Fitting a nanobody to a helix-turn-helix domain

A protein surface that mixes greasy helices with polar loops asks two things of a binder: cover the nonpolar side chains closely, and replace the hydrogen bonds that polar groups lose when water is pushed aside. The site here was such a surface, on a helix-turn-helix domain protein from Runella slithyformis, and the binder was a nanobody. All structures and outcomes below were computed, with each predicted complex judged at its interface, and none was measured.

Target sequence: MEDLSIKVRKLREVYGYSQESVAYQMGISQAAYSKKERGKTRFTFTCIETLAKVYELSFMELVSLSTQTLLIRAIEANKFDAAA

Starting nanobody: QVKLQESGGGLVQPGESLTLSCAVSVRISSIPLMGWYRQAPGKQREMVASIRGDRPLDYLDSVKGRFTVSRDNTKNTVKLQMNSLKPEDTAIYYCNAVDIEDYDADNYWGQGTQVTVSS

Numbering runs sequentially along each chain, without an antibody scheme. Each mutant carried one replacement and was compared with the incumbent, the best design up to that point.

The first mutant changed R to Y at position 52 in CDR2, where the arginine lay against the target's F45. Predicted affinity rose, and this became the incumbent. The tyrosine kept that contact, and the binder's L57 now reached F45 too. An aromatic ring beside a leucine probably covered the phenylalanine better than a charged side chain had.

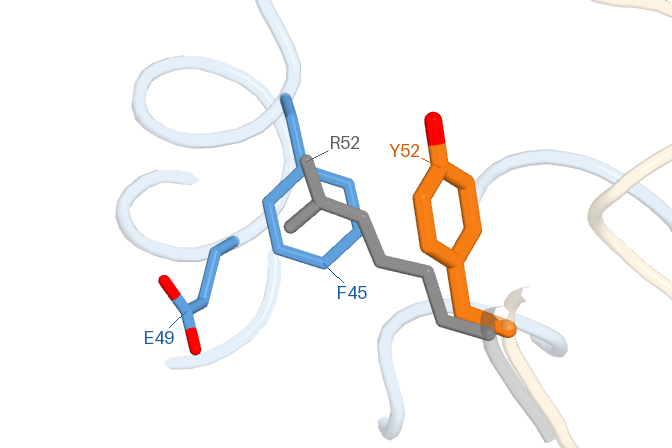
R to Y at position 52 near target F45 and E49, with the old side chain gray, the new one orange and target residues blue. Dashes in these pictures mark polar contacts in a single prediction; a bond that most other predictions lack is treated as absent in the text.

In CDR1, L33 rested on the target's helical F59 and M60. Replacing L with Y at position 33 was predicted to be severely damaging. No reliable pose emerged, perhaps because a rigid ring and its hydroxyl could not settle into the leucine's nonpolar space.

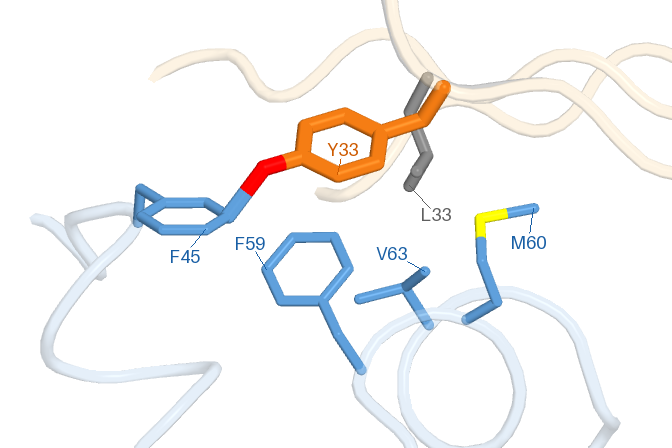
L to Y at position 33, with target F45, F59, M60 and V63.

The same leucine, over target F59 and M60, was next changed from L to W. This was predicted to weaken binding, though less drastically than tyrosine, and the pose was again uncertain. Since tryptophan is the larger ring, shape or polarity probably mattered alongside bulk.

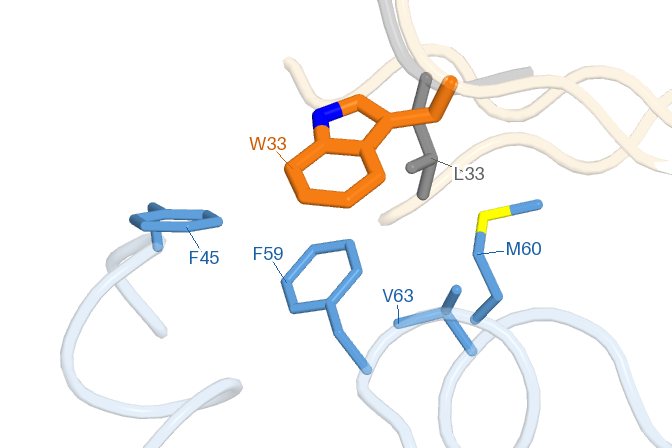
L to W at position 33, with target F45, F59, M60 and V63.

N107 in CDR3 made a hydrogen bond to the backbone of target V63 and leaned on S64. With N to H at position 107, predicted affinity fell sharply. The complex could not be placed confidently. Histidine can form hydrogen bonds, but its ring may have presented them at the wrong distance or angle.

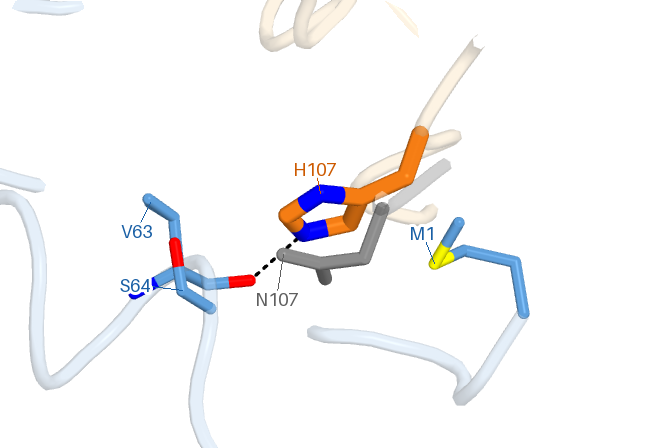
N to H at position 107, with target M1, V63 and S64.

Next came G to N at position 35, a CDR1 glycine that only grazed the target's M60. The replacement was predicted to be very damaging and left no trustworthy pose. Having no side chain may have been what let this position leave room for the methionine.

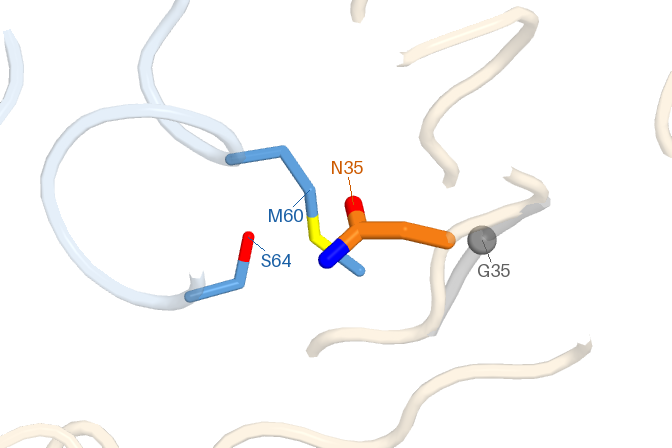
G to N at position 35, laid onto the earlier design's pose, with target M60 and S64.

Another mutant changed Y to E at position 52, the ring covering target F45. Predicted binding weakened greatly, with no convincing arrangement of the two proteins. A carboxylate is costly to strip of water and was probably a poor partner for an aromatic face.

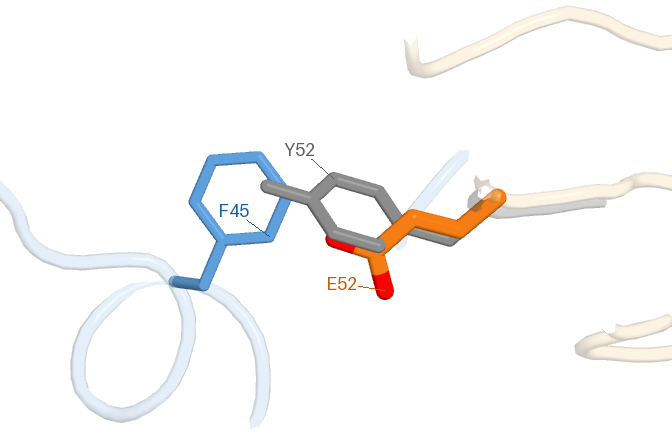
Y to E at position 52, with target F45.

At the base of CDR3, N96 pressed against the target's M60. Changing N to H at position 96 brought a steep fall in predicted affinity. The pose was unresolved, so crowding of the methionine by the larger ring remained only a plausible explanation.

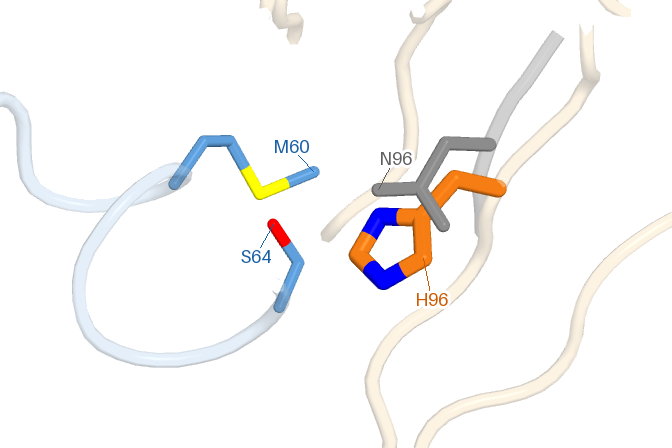
N to H at position 96, with target M60 and S64.

N to D at position 107 altered the amide that bonded to the target's V63 backbone and touched S64. It was predicted to be highly damaging, and no dependable pose was found. Aspartate has nearly the shape of asparagine, but it is charged and cannot donate a hydrogen bond to a backbone carbonyl, which may explain the loss.

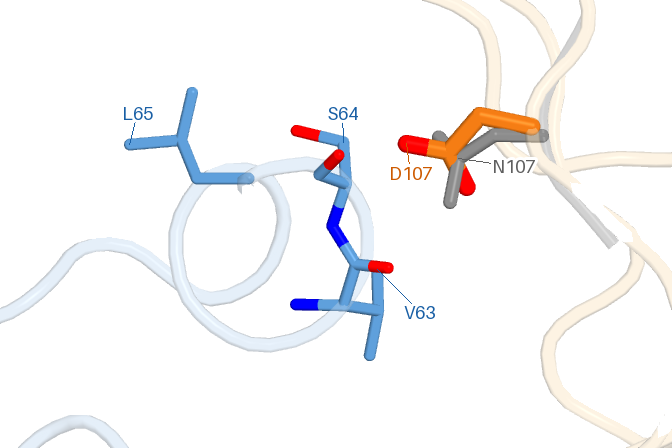
N to D at position 107, laid onto the earlier design's pose, with target V63, S64 and L65.

The neighboring D106 lay against M1, at the target's amino terminus. D to V at position 106 was predicted to be tolerated, with no real gain, and the incumbent stayed. Valine touched M1 as well, suggesting that this contact cared little about charge.

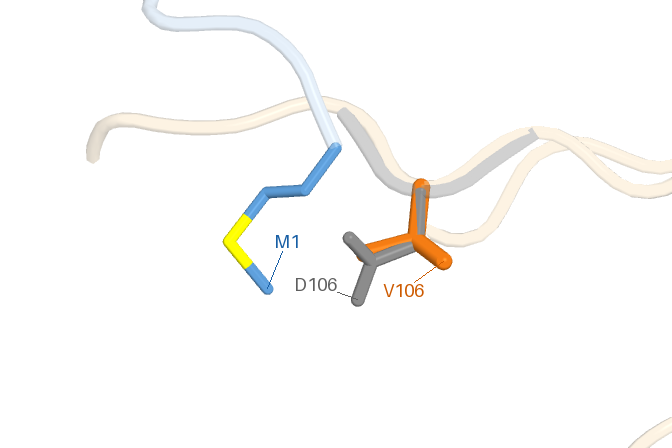
D to V at position 106, with target M1.

Back in CDR2, Y to V at position 52 put a small nonpolar group where the ring had met target F45. Predicted affinity dropped heavily, and the pose became unreliable. Being hydrophobic was apparently not enough. Tyrosine and arginine both offer reach and a flat group to lay against a ring, which valine and glutamate cannot match.

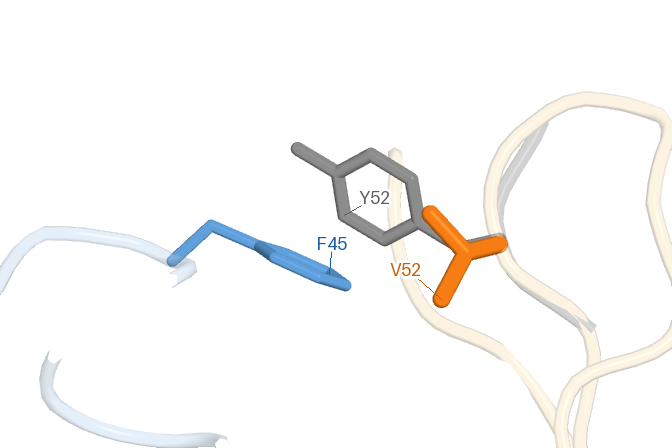
Y to V at position 52, laid onto the earlier design's pose, with target F45.

N to I at position 107 placed a branched hydrocarbon where asparagine had bonded to the target's V63 backbone and contacted S64. This was predicted to weaken binding severely, without yielding a credible pose. Together with histidine and aspartate, it pointed to a need for a compact, neutral hydrogen bond donor.

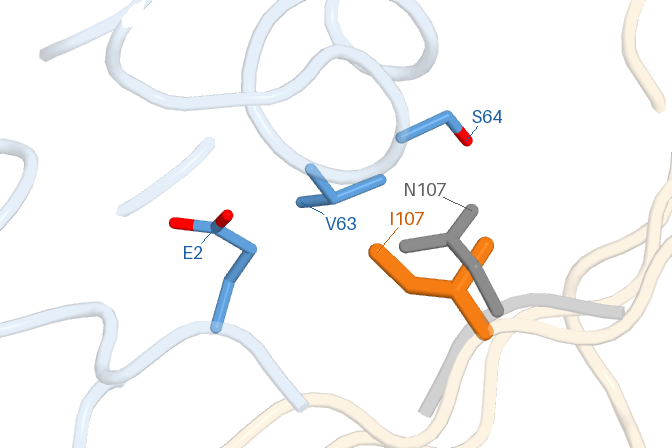
N to I at position 107, with target E2, V63 and S64.

The aspartate beside target M1 was then changed from D to P at position 106. Predicted affinity was essentially unchanged, so the incumbent was retained. Proline made no lasting contact, but the interface shifted around it. The binder's Q44 and N96 gained hydrogen bonds to target E76 and S64, respectively. Meanwhile, binder I100 left target I48, and binder Y103 lost its backbone bond to L4 and its contact with T41. The gains and losses may have cancelled.

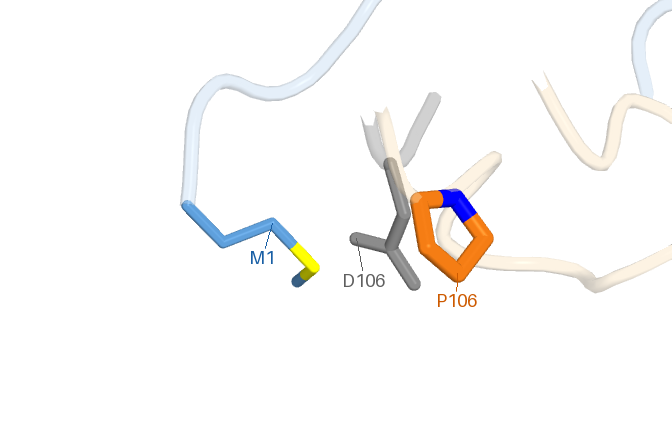
D to P at position 106, with target M1.

Y103 in CDR3 paired its backbone with that of target L4 and rested on the loop residues G39, T41 and R42. Y to N at position 103 was predicted to strengthen binding greatly, making this mutant the incumbent. Asparagine preserved the L4 pairing, lay against target R42 and F43, and formed hydrogen bonds to the backbone of T41 and F43. A small amide probably satisfied the loop's exposed polar groups better than the ring had, enough to outweigh binder I100 losing touch with target I48 and F59.

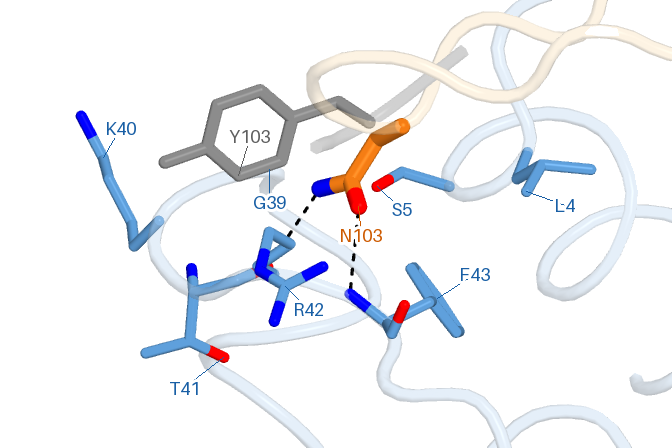
Y to N at position 103, with target L4, S5 and the loop from G39 to F43.

R55 in CDR2 only brushed the target's F45. R to F at position 55 was predicted to be damaging. The phenylalanine found no stable contact, with F45 or anything else on the target. Losing so faint a contact did not readily explain the decline.

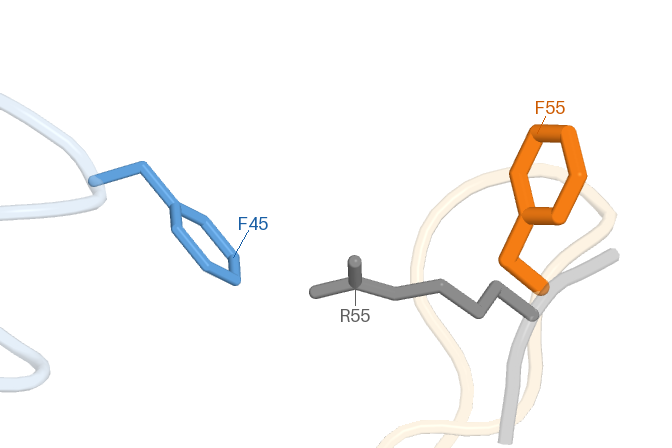
R to F at position 55, with target F45.

A105 in CDR3 made a backbone hydrogen bond with target E2 and touched L4. The replacement of A with L at position 105 was predicted to be advantageous and was carried into a new incumbent. Leucine kept the backbone bond while packing against target E2, L4 and V63. It probably filled nonpolar space between the amino terminus and the V63 helix that alanine was too short to reach.

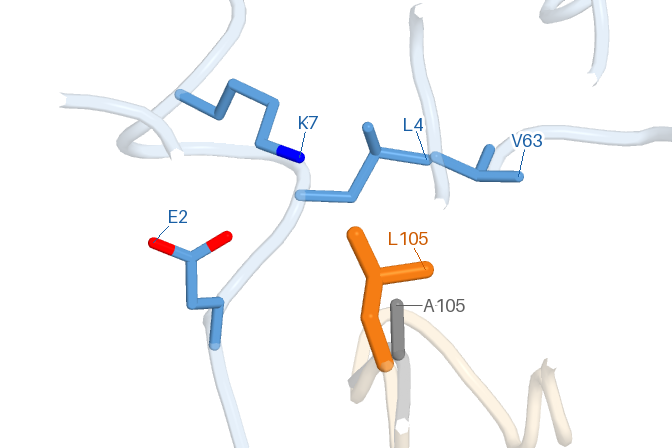
A to L at position 105, with target E2, L4, K7 and V63.

L to V at position 33 shortened the side chain resting on target F59 and M60. It was predicted to be tolerated but did not displace the incumbent. Valine held both contacts, although binder V98 lost its contact with M60. The position seemed to accept modest aliphatic side chains more readily than aromatic ones.

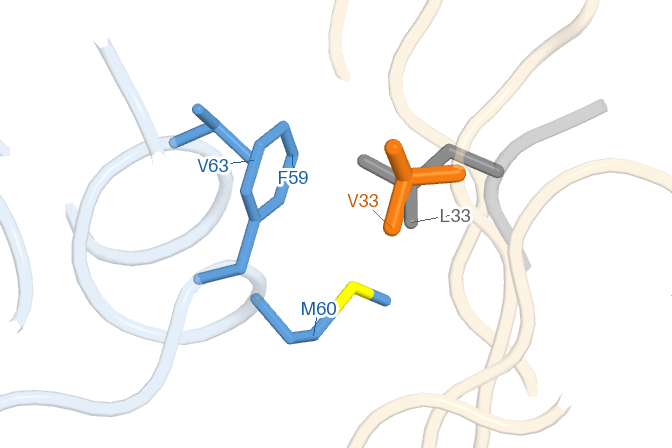
L to V at position 33, with target F59, M60 and V63.

The binder's D58, in CDR2, sat against the target's S58. After D to S at position 58, predicted affinity fell a long way. The new serine had no persistent target contact. That alone hardly explained so large an effect, though the aspartate may also have helped through its charge or by supporting CDR2.

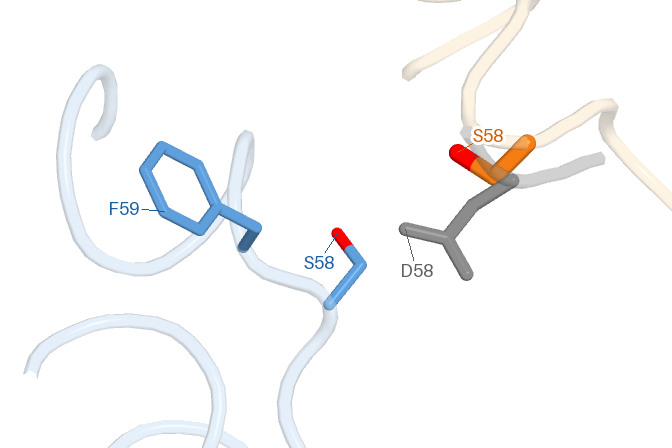
D to S at position 58, with target S58 and F59.

In the incumbent, D106 by now made only glancing contact with target M1. D to Q at position 106 left predicted affinity about where it was and was not kept. Glutamine packed on M1, but as with valine, touching this probably mobile terminus seemed to earn little.

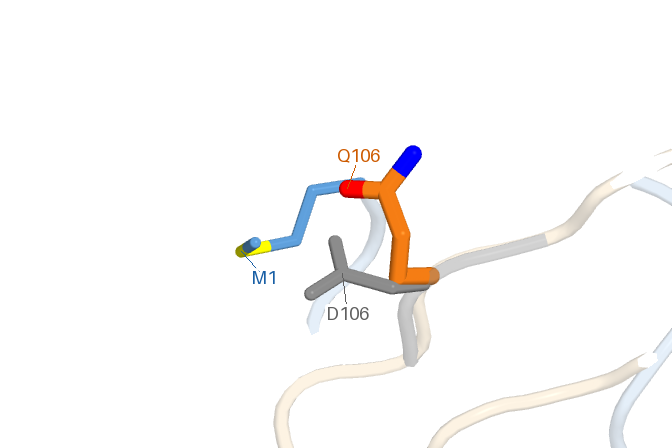
D to Q at position 106, with target M1.

The best design therefore combined R to Y at position 52, Y to N at position 103 and A to L at position 105. It had a confidently modelled interface and was predicted to bind far more strongly than the starting nanobody.

Final nanobody: QVKLQESGGGLVQPGESLTLSCAVSVRISSIPLMGWYRQAPGKQREMVASIYGDRPLDYLDSVKGRFTVSRDNTKNTVKLQMNSLKPEDTAIYYCNAVDIEDNDLDNYWGQGTQVTVSS

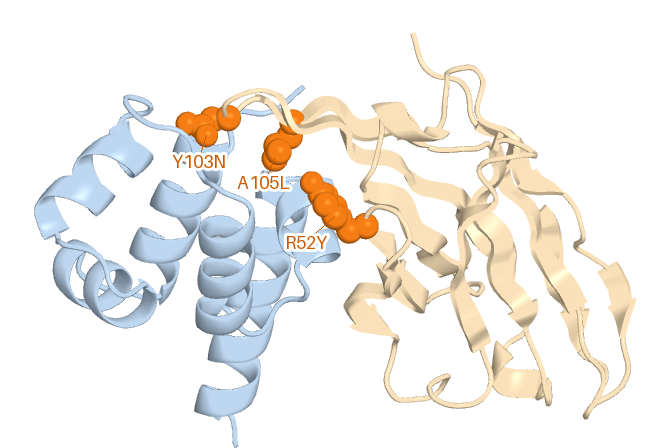
The whole final complex, with the target pale blue, the binder pale orange and the side chains that differ from the start as orange spheres.

The predictions favored close, uncrowded cover for the target's helices. Target M60 was surrounded by binder L33, Y37, M47, S50, N96 and V98, of which only 33 and 96 were varied. The preferred choices there were leucine or valine at 33 and asparagine at 96, with glycine nearby at 35. Target F45 was best served by tyrosine at binder position 52, supported by L57, and the space between target L4 and V63 by leucine at 105.

Where the target exposed its backbone, the predictions favored small neutral amides: asparagine at binder position 103 for T41 and F43, and at 107 for the helix end around V63 and S64. Binder positions 103 and 105 also paired their own backbones with target L4 and E2. Aspartate at 58 and arginine at 55 were worth keeping, for unclear reasons, while 106 accepted every residue tried. The predictions argued against aromatic rings at 33, larger side chains at 35 and 96, short or acidic ones at 52, and giving up the amide at 107.